# Fitting a minibinder to a RusA endodeoxyribonuclease

A phenylalanine stands out from a β-strand of the target, a RusA family crossover junction endodeoxyribonuclease. Around that aromatic ring lies the site for a 69-residue minibinder.

Target sequence: MIIEFTIPGNPVGQGRPRFSRHRGYIQTYDPAKSRQYKAMATMRAQRVYSGEPLETPLKITIKAYFGMYKSYTKKKRIACLAGQEVPTKKPDIDNIVKGIMDSLNGVIYHDDKQVIQLVAFKAYAEKPRVEVTVEEIEK

Starting binder: MEMTLEELEEFLRKKGFDPKFPDAFFDFPDKIKNGNFAILQRNGNKTIFFVFSAKDGKFKVDKEKIKEQ

Backbone model:
Amino acid sequence: MIIEFTIPGNPVGQGRPRFSRHRGYIQTYDPAKSRQYKAMATMRAQRVYSGEPLETPLKITIKAYFGMYKSYTKKKRIACLAGQEVPTKKPDIDNIVKGIMDSLNGVIYHDDKQVIQLVAFKAYAEKPRVEVTVEEIEK
Amino acid sequence: MEMTLEELEEFLRKKGFDPKFPDAFFDFPDKIKNGNFAILQRNGNKTIFFVFSAKDGKFKVDKEKIKEQ
């Protein structure tokens, strides 16, 4: 079985506030934005899969597509779309992975330990989005 | 330290990773030369997680987590 869905918008990762003694904290991410993004991911998964959570070993592929700034030159946009430049900005790919895997608990699988293989990457695209593929591994 | 793809595959094999990476990683040639990637594999009680970057066909490990239980 293959389950595929798309989460619209720029990727949002799971993270936590950092604190600075001068300010009480440094806001490096918005916790409400992270929660809203995970809720959207859960809803998009539920649109394409309404069965009982799978109990088989799973493979996940995550393609995190970042939008380009409007200030980019045409030359830079071409280079980004050709994969000659990659997104270096936050969220980091491991935080994206963590958030997506968390959003699928109780929907596609019971426990993320069922995910025995995962591949994720960042890229630029015209339409920012995250594409998620969940596949059952035979055996 | 920078590695070729072949050196990266050998590096990961020595860490216990299955040398046949998920198709999305190796069957995505526009990204194999440049990219920021994460891979995870669980084999029994062992979990291997890597974050790596590629530039001009050379790979660098940015993060490594290996857990045994």

All structures and outcomes here are computed, and none has been checked by experiment.

The ring is target F121, and binder F28 and F37 rest against it. The binder's first strand pairs with the target through backbone hydrogen bonds to target I116, L118, A120 and K122. Its second helix covers target V119, while its later strands meet a helix bearing target I93 and D94.

Each trial mutates the incumbent, the best binder so far. Mutations carry forward only when their variant becomes the incumbent.

## A38→F/L40→G

If only gains in binding count, does A38→F/L40→G qualify? It doesn't; predicted binding falls sharply. In the binder's first strand, A38 touches target I93, and phenylalanine also reaches D94, V97 and L118. Glycine keeps the backbone bond to target L118, but binder F49 loses target D94. Crowding by the ring or a floppier strand could be responsible.

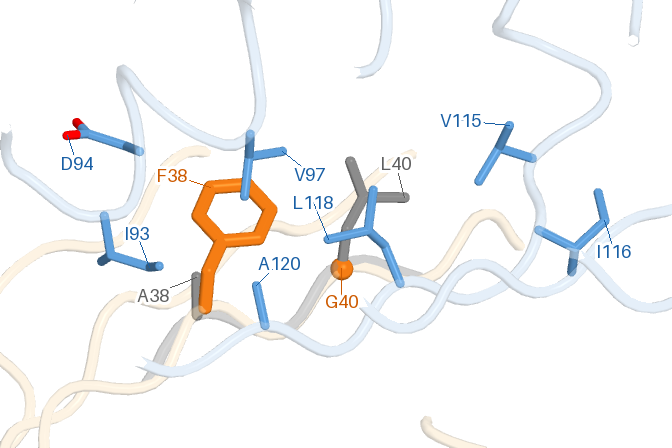
A38→F/L40→G near target I93, D94, V97 and L118, with old side chains gray, new ones orange and target residues blue. Only one of the repeated predictions is pictured each time, with dashes for its possible hydrogen bonds; the text counts only contacts that most of the models share.

## F37→V/K63→A

What's the verdict on F37→V/K63→A? Unfavourable, with weaker predicted binding. Valine only grazes target F121, where the first strand's phenylalanine packs, and alanine removes the third strand's salt bridge to target D94. Either loss could explain the decline.

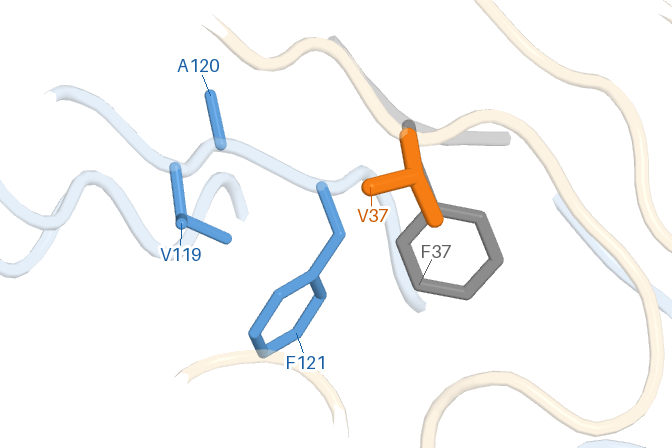
F37→V beside target V119, A120 and F121.

## V51→F/K63→E

Does V51→F/K63→E damage binding? It does; modelled binding suffers badly. On the second strand, the new ring extends from target I93 to D94, which binder F49 no longer touches. Glutamate gives up the salt bridge to target D94. An acid is a poor partner for another acid, though the added bulk may also hurt.

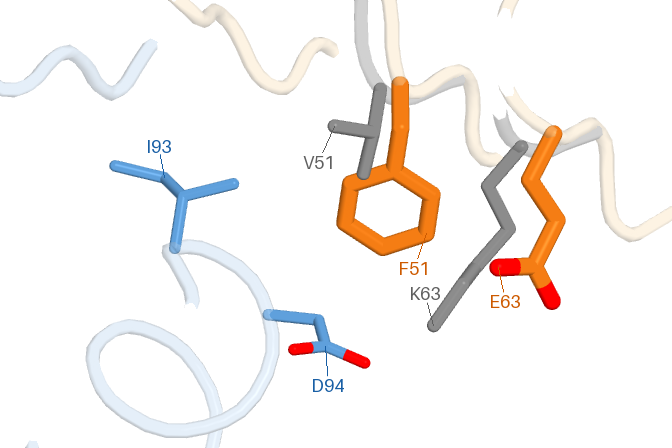
V51→F/K63→E with target I93 and D94.

## N34→Y/L40→F

Does N34→Y/L40→F weaken or strengthen binding? It weakens it, by prediction. In the third helix, tyrosine rests on target Q84, which asparagine only brushes. Phenylalanine keeps the backbone bond at binder position 40 and adds packing against target V115, I116 and L118. These added contacts do not explain the decline.

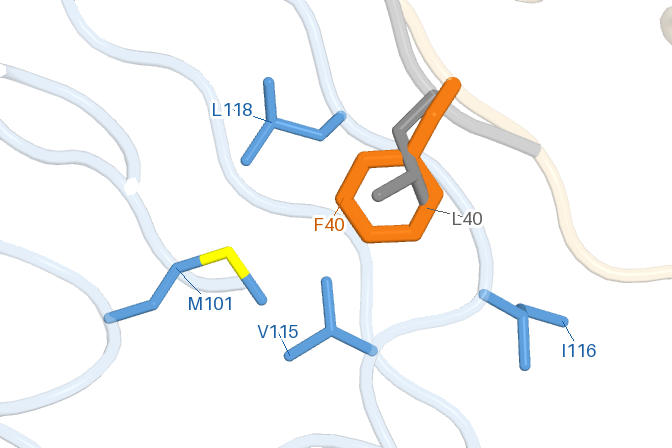
L40→F among target M101, V115, I116 and L118.

## N36→Y/R42→L

Does N36→Y/R42→L qualify as an improvement? It doesn't; predicted binding is flat. The binder's loop residue 36 trades target I93 for V86 and T88. Leucine keeps arginine's packing and backbone pairing with target I116 but loses K113 and the hydrogen bond to V115. New packing by binder N34 and L40 may compensate.

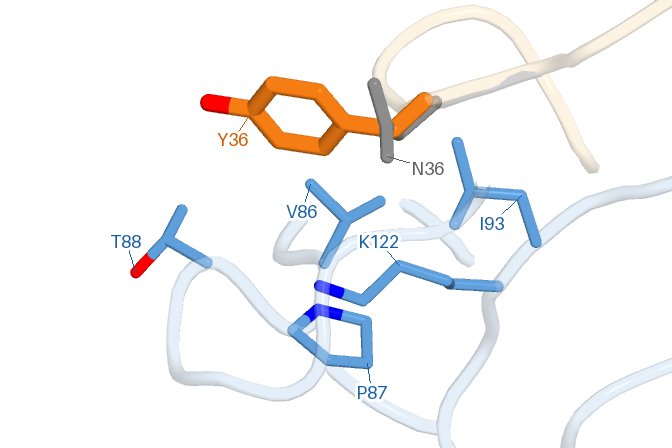
N36→Y near target V86, T88, I93 and K122.

## D23→K/P29→A

How does D23→K/P29→A fare? Computed binding is essentially unchanged. Binder D23, in the second helix, only skims target K59, and neither its replacement nor either residue at loop position 29 holds a lasting contact. Binder R42 gains a salt bridge to target D112 without evident benefit.

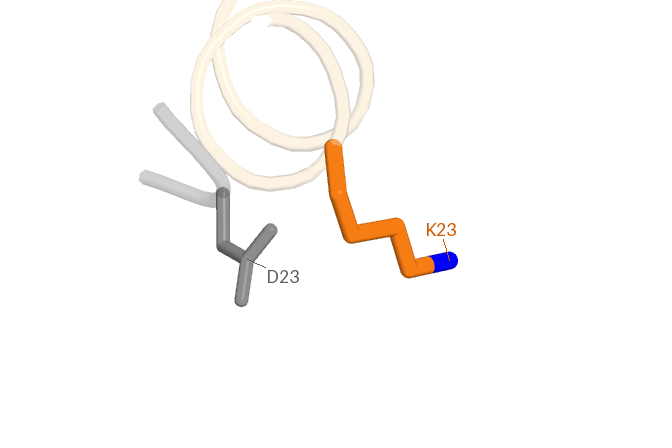
D23→K, with the old binder overlaid on the new pose and no target residue near enough to draw.

## N36→P/F37→L

Is N36→P/F37→L harmful to binding? It isn't; predicted binding is stable. Proline retains target I93 and the backbone bond to K122, and now packs against that lysine too. Leucine scarcely reaches target F121, which binder F28 also releases. Gains and losses may cancel.

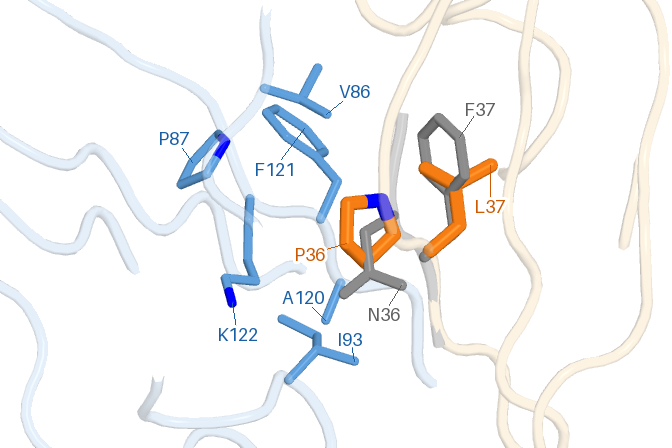
N36→P/F37→L beside target I93, F121 and K122.

## N36→P/L40→M

Is binding weaker or stronger with N36→P/L40→M? Neither; it is steady in the model. Proline leans on target K122 but lacks asparagine's backbone bond to it and contact with I93. Methionine spreads over target V115, I116 and L118, a nonpolar patch suited to a flexible, greasy side chain, yet the pair brings no net gain.

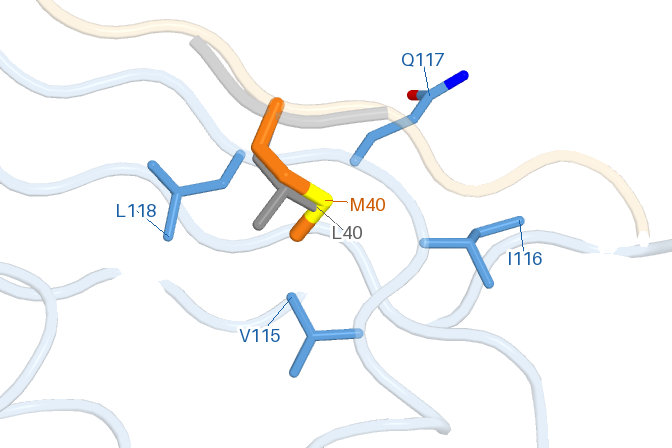
L40→M along target V115, I116, Q117 and L118.

## P22→L/A38→W

Would P22→L/A38→W make a shortlist of improvements? It wouldn't; predicted binding goes down. Leucine loses proline's contact from the second helix to target V119. Tryptophan reaches beyond target I93 to D94, V97, L118 and A120, while binder F49 and V51 lose their hold on the target helix. As with A38→F, a large ring may displace its neighbours, though neither is tested alone.

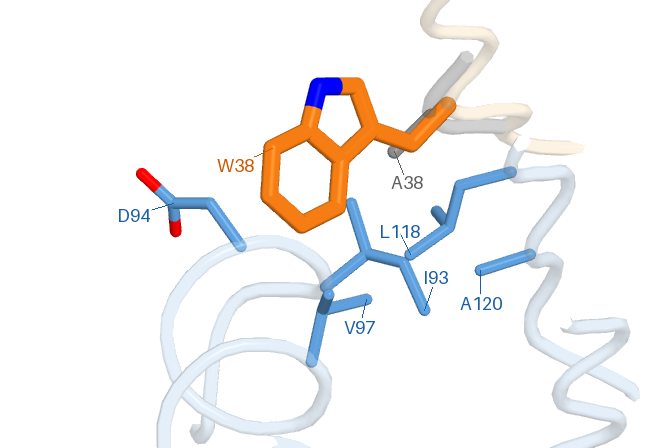
A38→W among target I93, D94, V97, L118 and A120.

## L40→M/V51→S

What's the verdict on L40→M/V51→S? Neutral, with computed binding about the same. Methionine adds packing on target V115, Q117 and L118, whereas the small, polar serine nearly loses valine's contact with target I93. A new salt bridge from binder K65 to target D94 may help balance that loss.

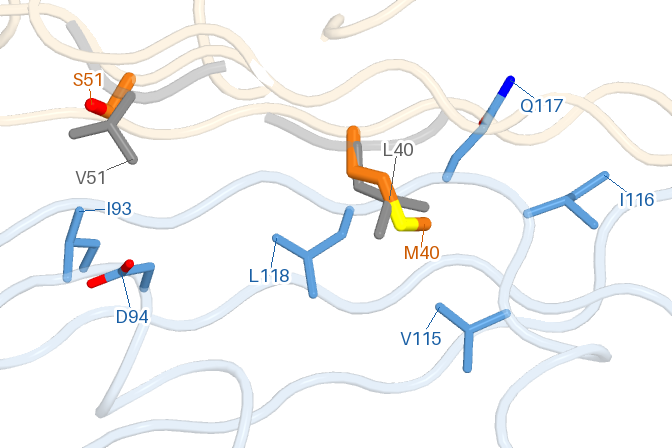
L40→M/V51→S near target I93, V115, Q117 and L118.

## F25→L/F37→P

Does F25→L/F37→P hurt binding? It does; predicted binding suffers. Without their rings, binder positions 25 and 37 only graze target V119 and F121, respectively. Binder N36 also loses its backbone bond to target K122, perhaps because the adjacent proline distorts the strand.

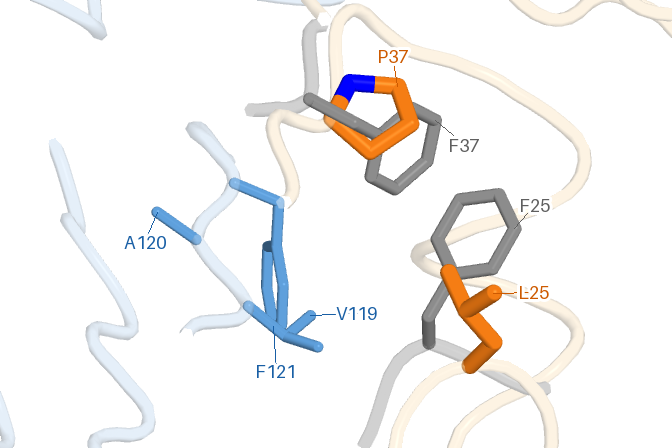
F25→L/F37→P facing target V119, A120 and F121.

## P22→I/N36→P

Does P22→I/N36→P weaken or strengthen binding? It strengthens predicted binding, and this variant becomes the incumbent. Binder position 22 lets go of target V119, while position 36 exchanges target I93 for V86 and K122 and keeps its backbone bond. Binder F21 gains target L118, though binder F28 loses target F121.

Proline may stiffen the loop, and isoleucine may let the second helix resettle. N36→P gives no net gain with its earlier partners, so it cannot simply take the credit.

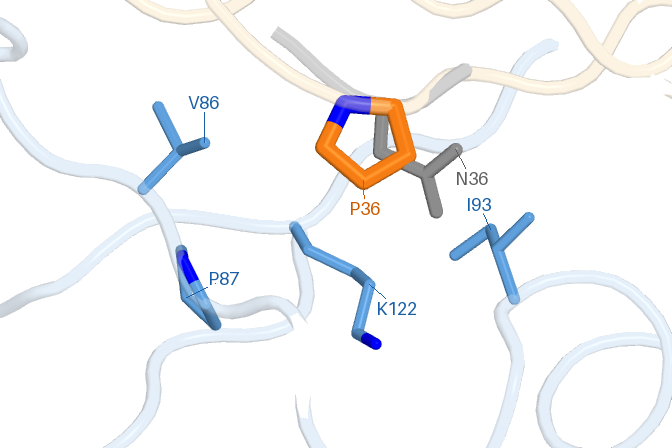
N36→P beside target V86, P87, I93 and K122.

## K31→E/L40→M

Does K31→E/L40→M qualify as an improvement? It qualifies; predicted binding goes up, and both mutations join the incumbent. In the third helix, binder position 31 moves from target A123 to A82, with no salt bridge to explain the gain. Methionine keeps leucine's contacts with target L118 and adds V115. Binder F25 and F28 also settle onto target F121, so better nonpolar coverage is a plausible cause, although the credit belongs to the pair.

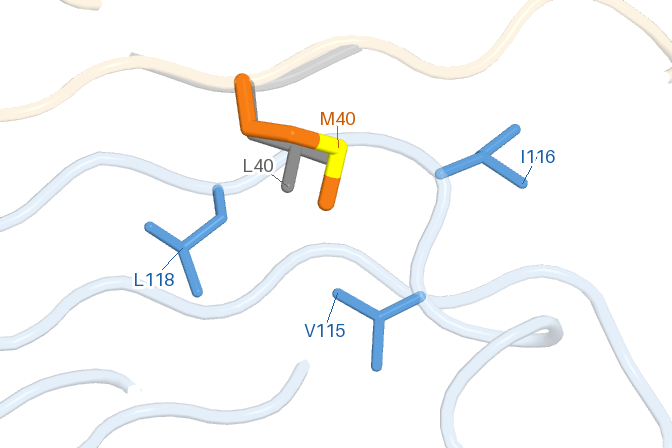
L40→M against target V115, I116 and L118.

## E7→Q/F21→V

How does E7→Q/F21→V fare? Poorly, with far weaker predicted binding. Binder position 7, in the first helix, stays off the target either way. In the second helix, binder F21 spans target K59, Q117, L118 and V119, but valine reaches only Q117. Binder F25 and I32 lose contacts too, suggesting that the ring helps seat its neighbours.

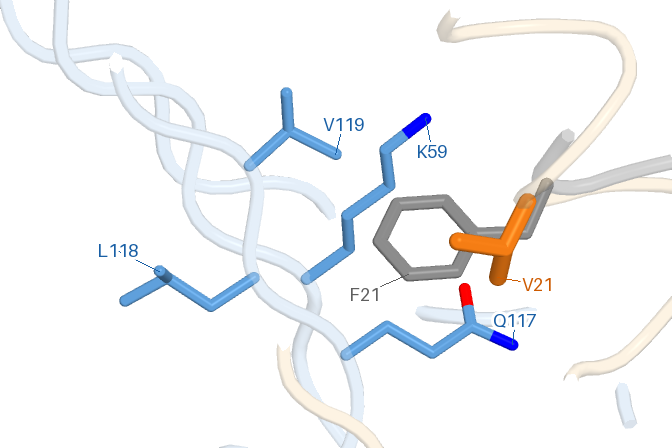
F21→V near target K59, Q117, L118 and V119.

## K20→S/F21→V

Does K20→S/F21→V damage binding? It does; modelled binding suffers severely. Serine brushes target K59 and Q117, where lysine has no stable contact. Valine again keeps only target Q117, and binder F25 again leaves target V119. The same pattern with a different partner points to F21→V as the likely cause.

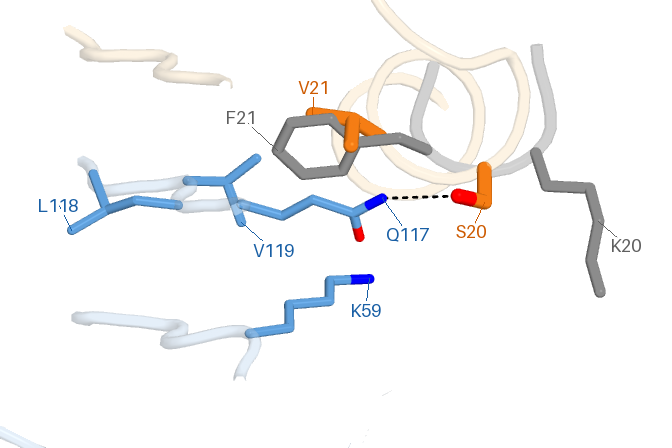
K20→S/F21→V with target K59, Q117, L118 and V119.

## F37→L/K55→R

Is binding weaker or stronger with F37→L/K55→R? Weaker, by prediction. Binder position 55, on the second strand, makes no lasting contact before or after. Leucine still meets target F121, but binder F21, F25 and F28 lose target V119, F121 and K63, respectively. Binder F37 may support this aromatic cluster, although leucine is tolerated alongside N36→P in the starting design.

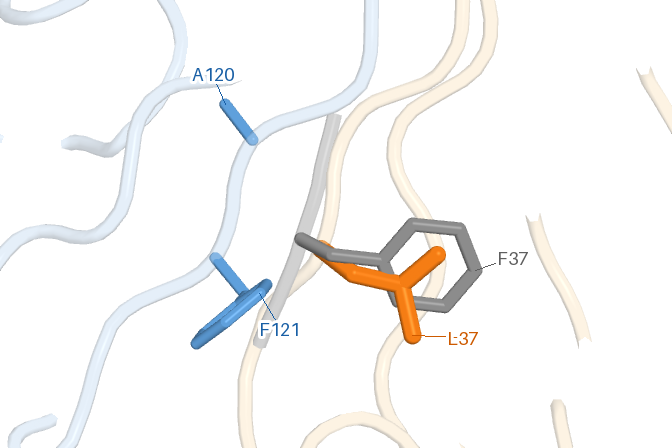
F37→L beside target A120 and F121.

## F21→Y/F25→I

Would F21→Y/F25→I make a shortlist of improvements? It wouldn't; predicted binding drops steeply. Tyrosine keeps target Q117 and V119 and hydrogen-bonds to the L118 backbone, but no longer packs against K59 or L118. Isoleucine loses phenylalanine's hold on target V119 and F121. The new hydrogen bond apparently cannot repay the lost packing.

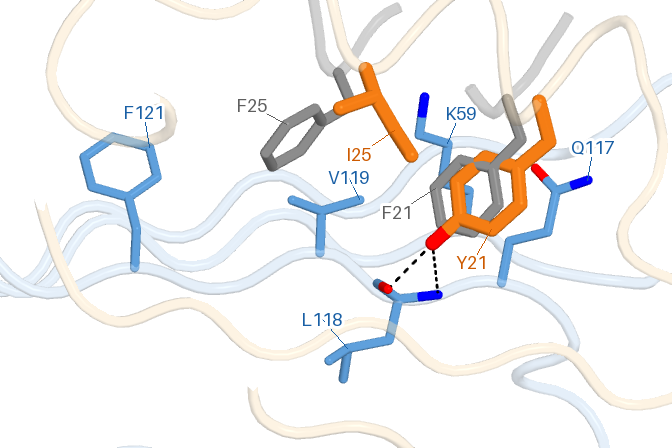
F21→Y/F25→I across target K59, Q117, L118, V119 and F121.

## F21→V/F37→L

What's the verdict on F21→V/F37→L? Strongly unfavourable, with much weaker computed binding. Valine shrinks the broad footprint of binder F21 to target Q117 alone, while leucine stays on target F121. Binder F28 loses target V119, and binder I32 loses target K63, again suggesting that these side chains pack as a group.

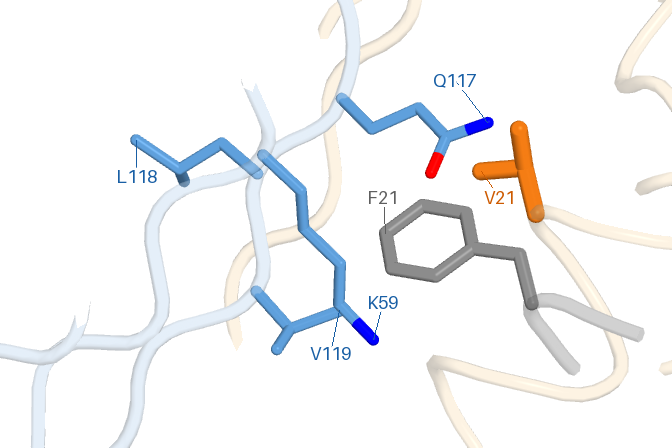
F21→V facing target K59, Q117, L118 and V119.

## What the target wants

The best design carries P22→I/K31→E/N36→P/L40→M. It is predicted to bind far better than the start, with a confidently modelled interface.

Final binder: MEMTLEELEEFLRKKGFDPKFIDAFFDFPDEIKNGPFAIMQRNGNKTIFFVFSAKDGKFKVDKEKIKEQ

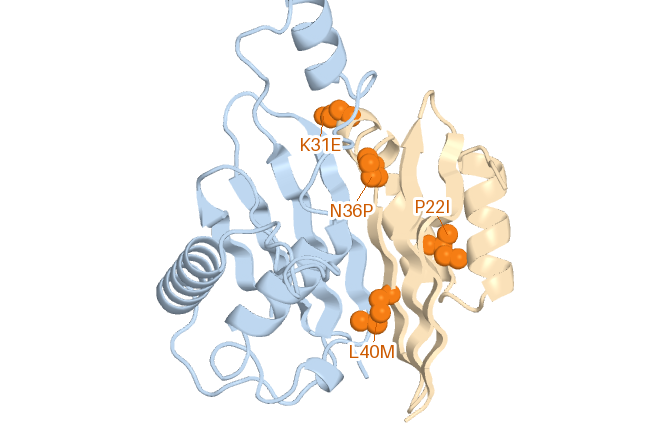
The final complex, with the target pale blue, the binder pale orange and side chains that differ from the start as orange spheres.

The predictions favour a binder that pairs its backbone at positions 36, 38, 40 and 42 with target K122, A120, L118 and I116. Proline at 36 and methionine at 40 suit this stretch in the company of isoleucine at 22 and glutamate at 31, though none is shown to help alone. Alanine appears safest at 38, and variants with large rings at 38 or 40 fare worse despite touching more of the target.

Over the target's nonpolar surface around V119 and F121, the predictions favour phenylalanines at binder positions 21, 25 and 37, with binder F28 and I32 packing alongside. The evidence is strongest at 21, where every valine variant falls far behind. At the target helix, they favour keeping binder K63 opposite target D94, with binder F49 and V51 nearby. The changes they discourage are shrinking the aromatic cluster, putting glycine or proline within the pairing strand, adding bulk against target I93 and D94, and removing or reversing the positive charge that faces that aspartate.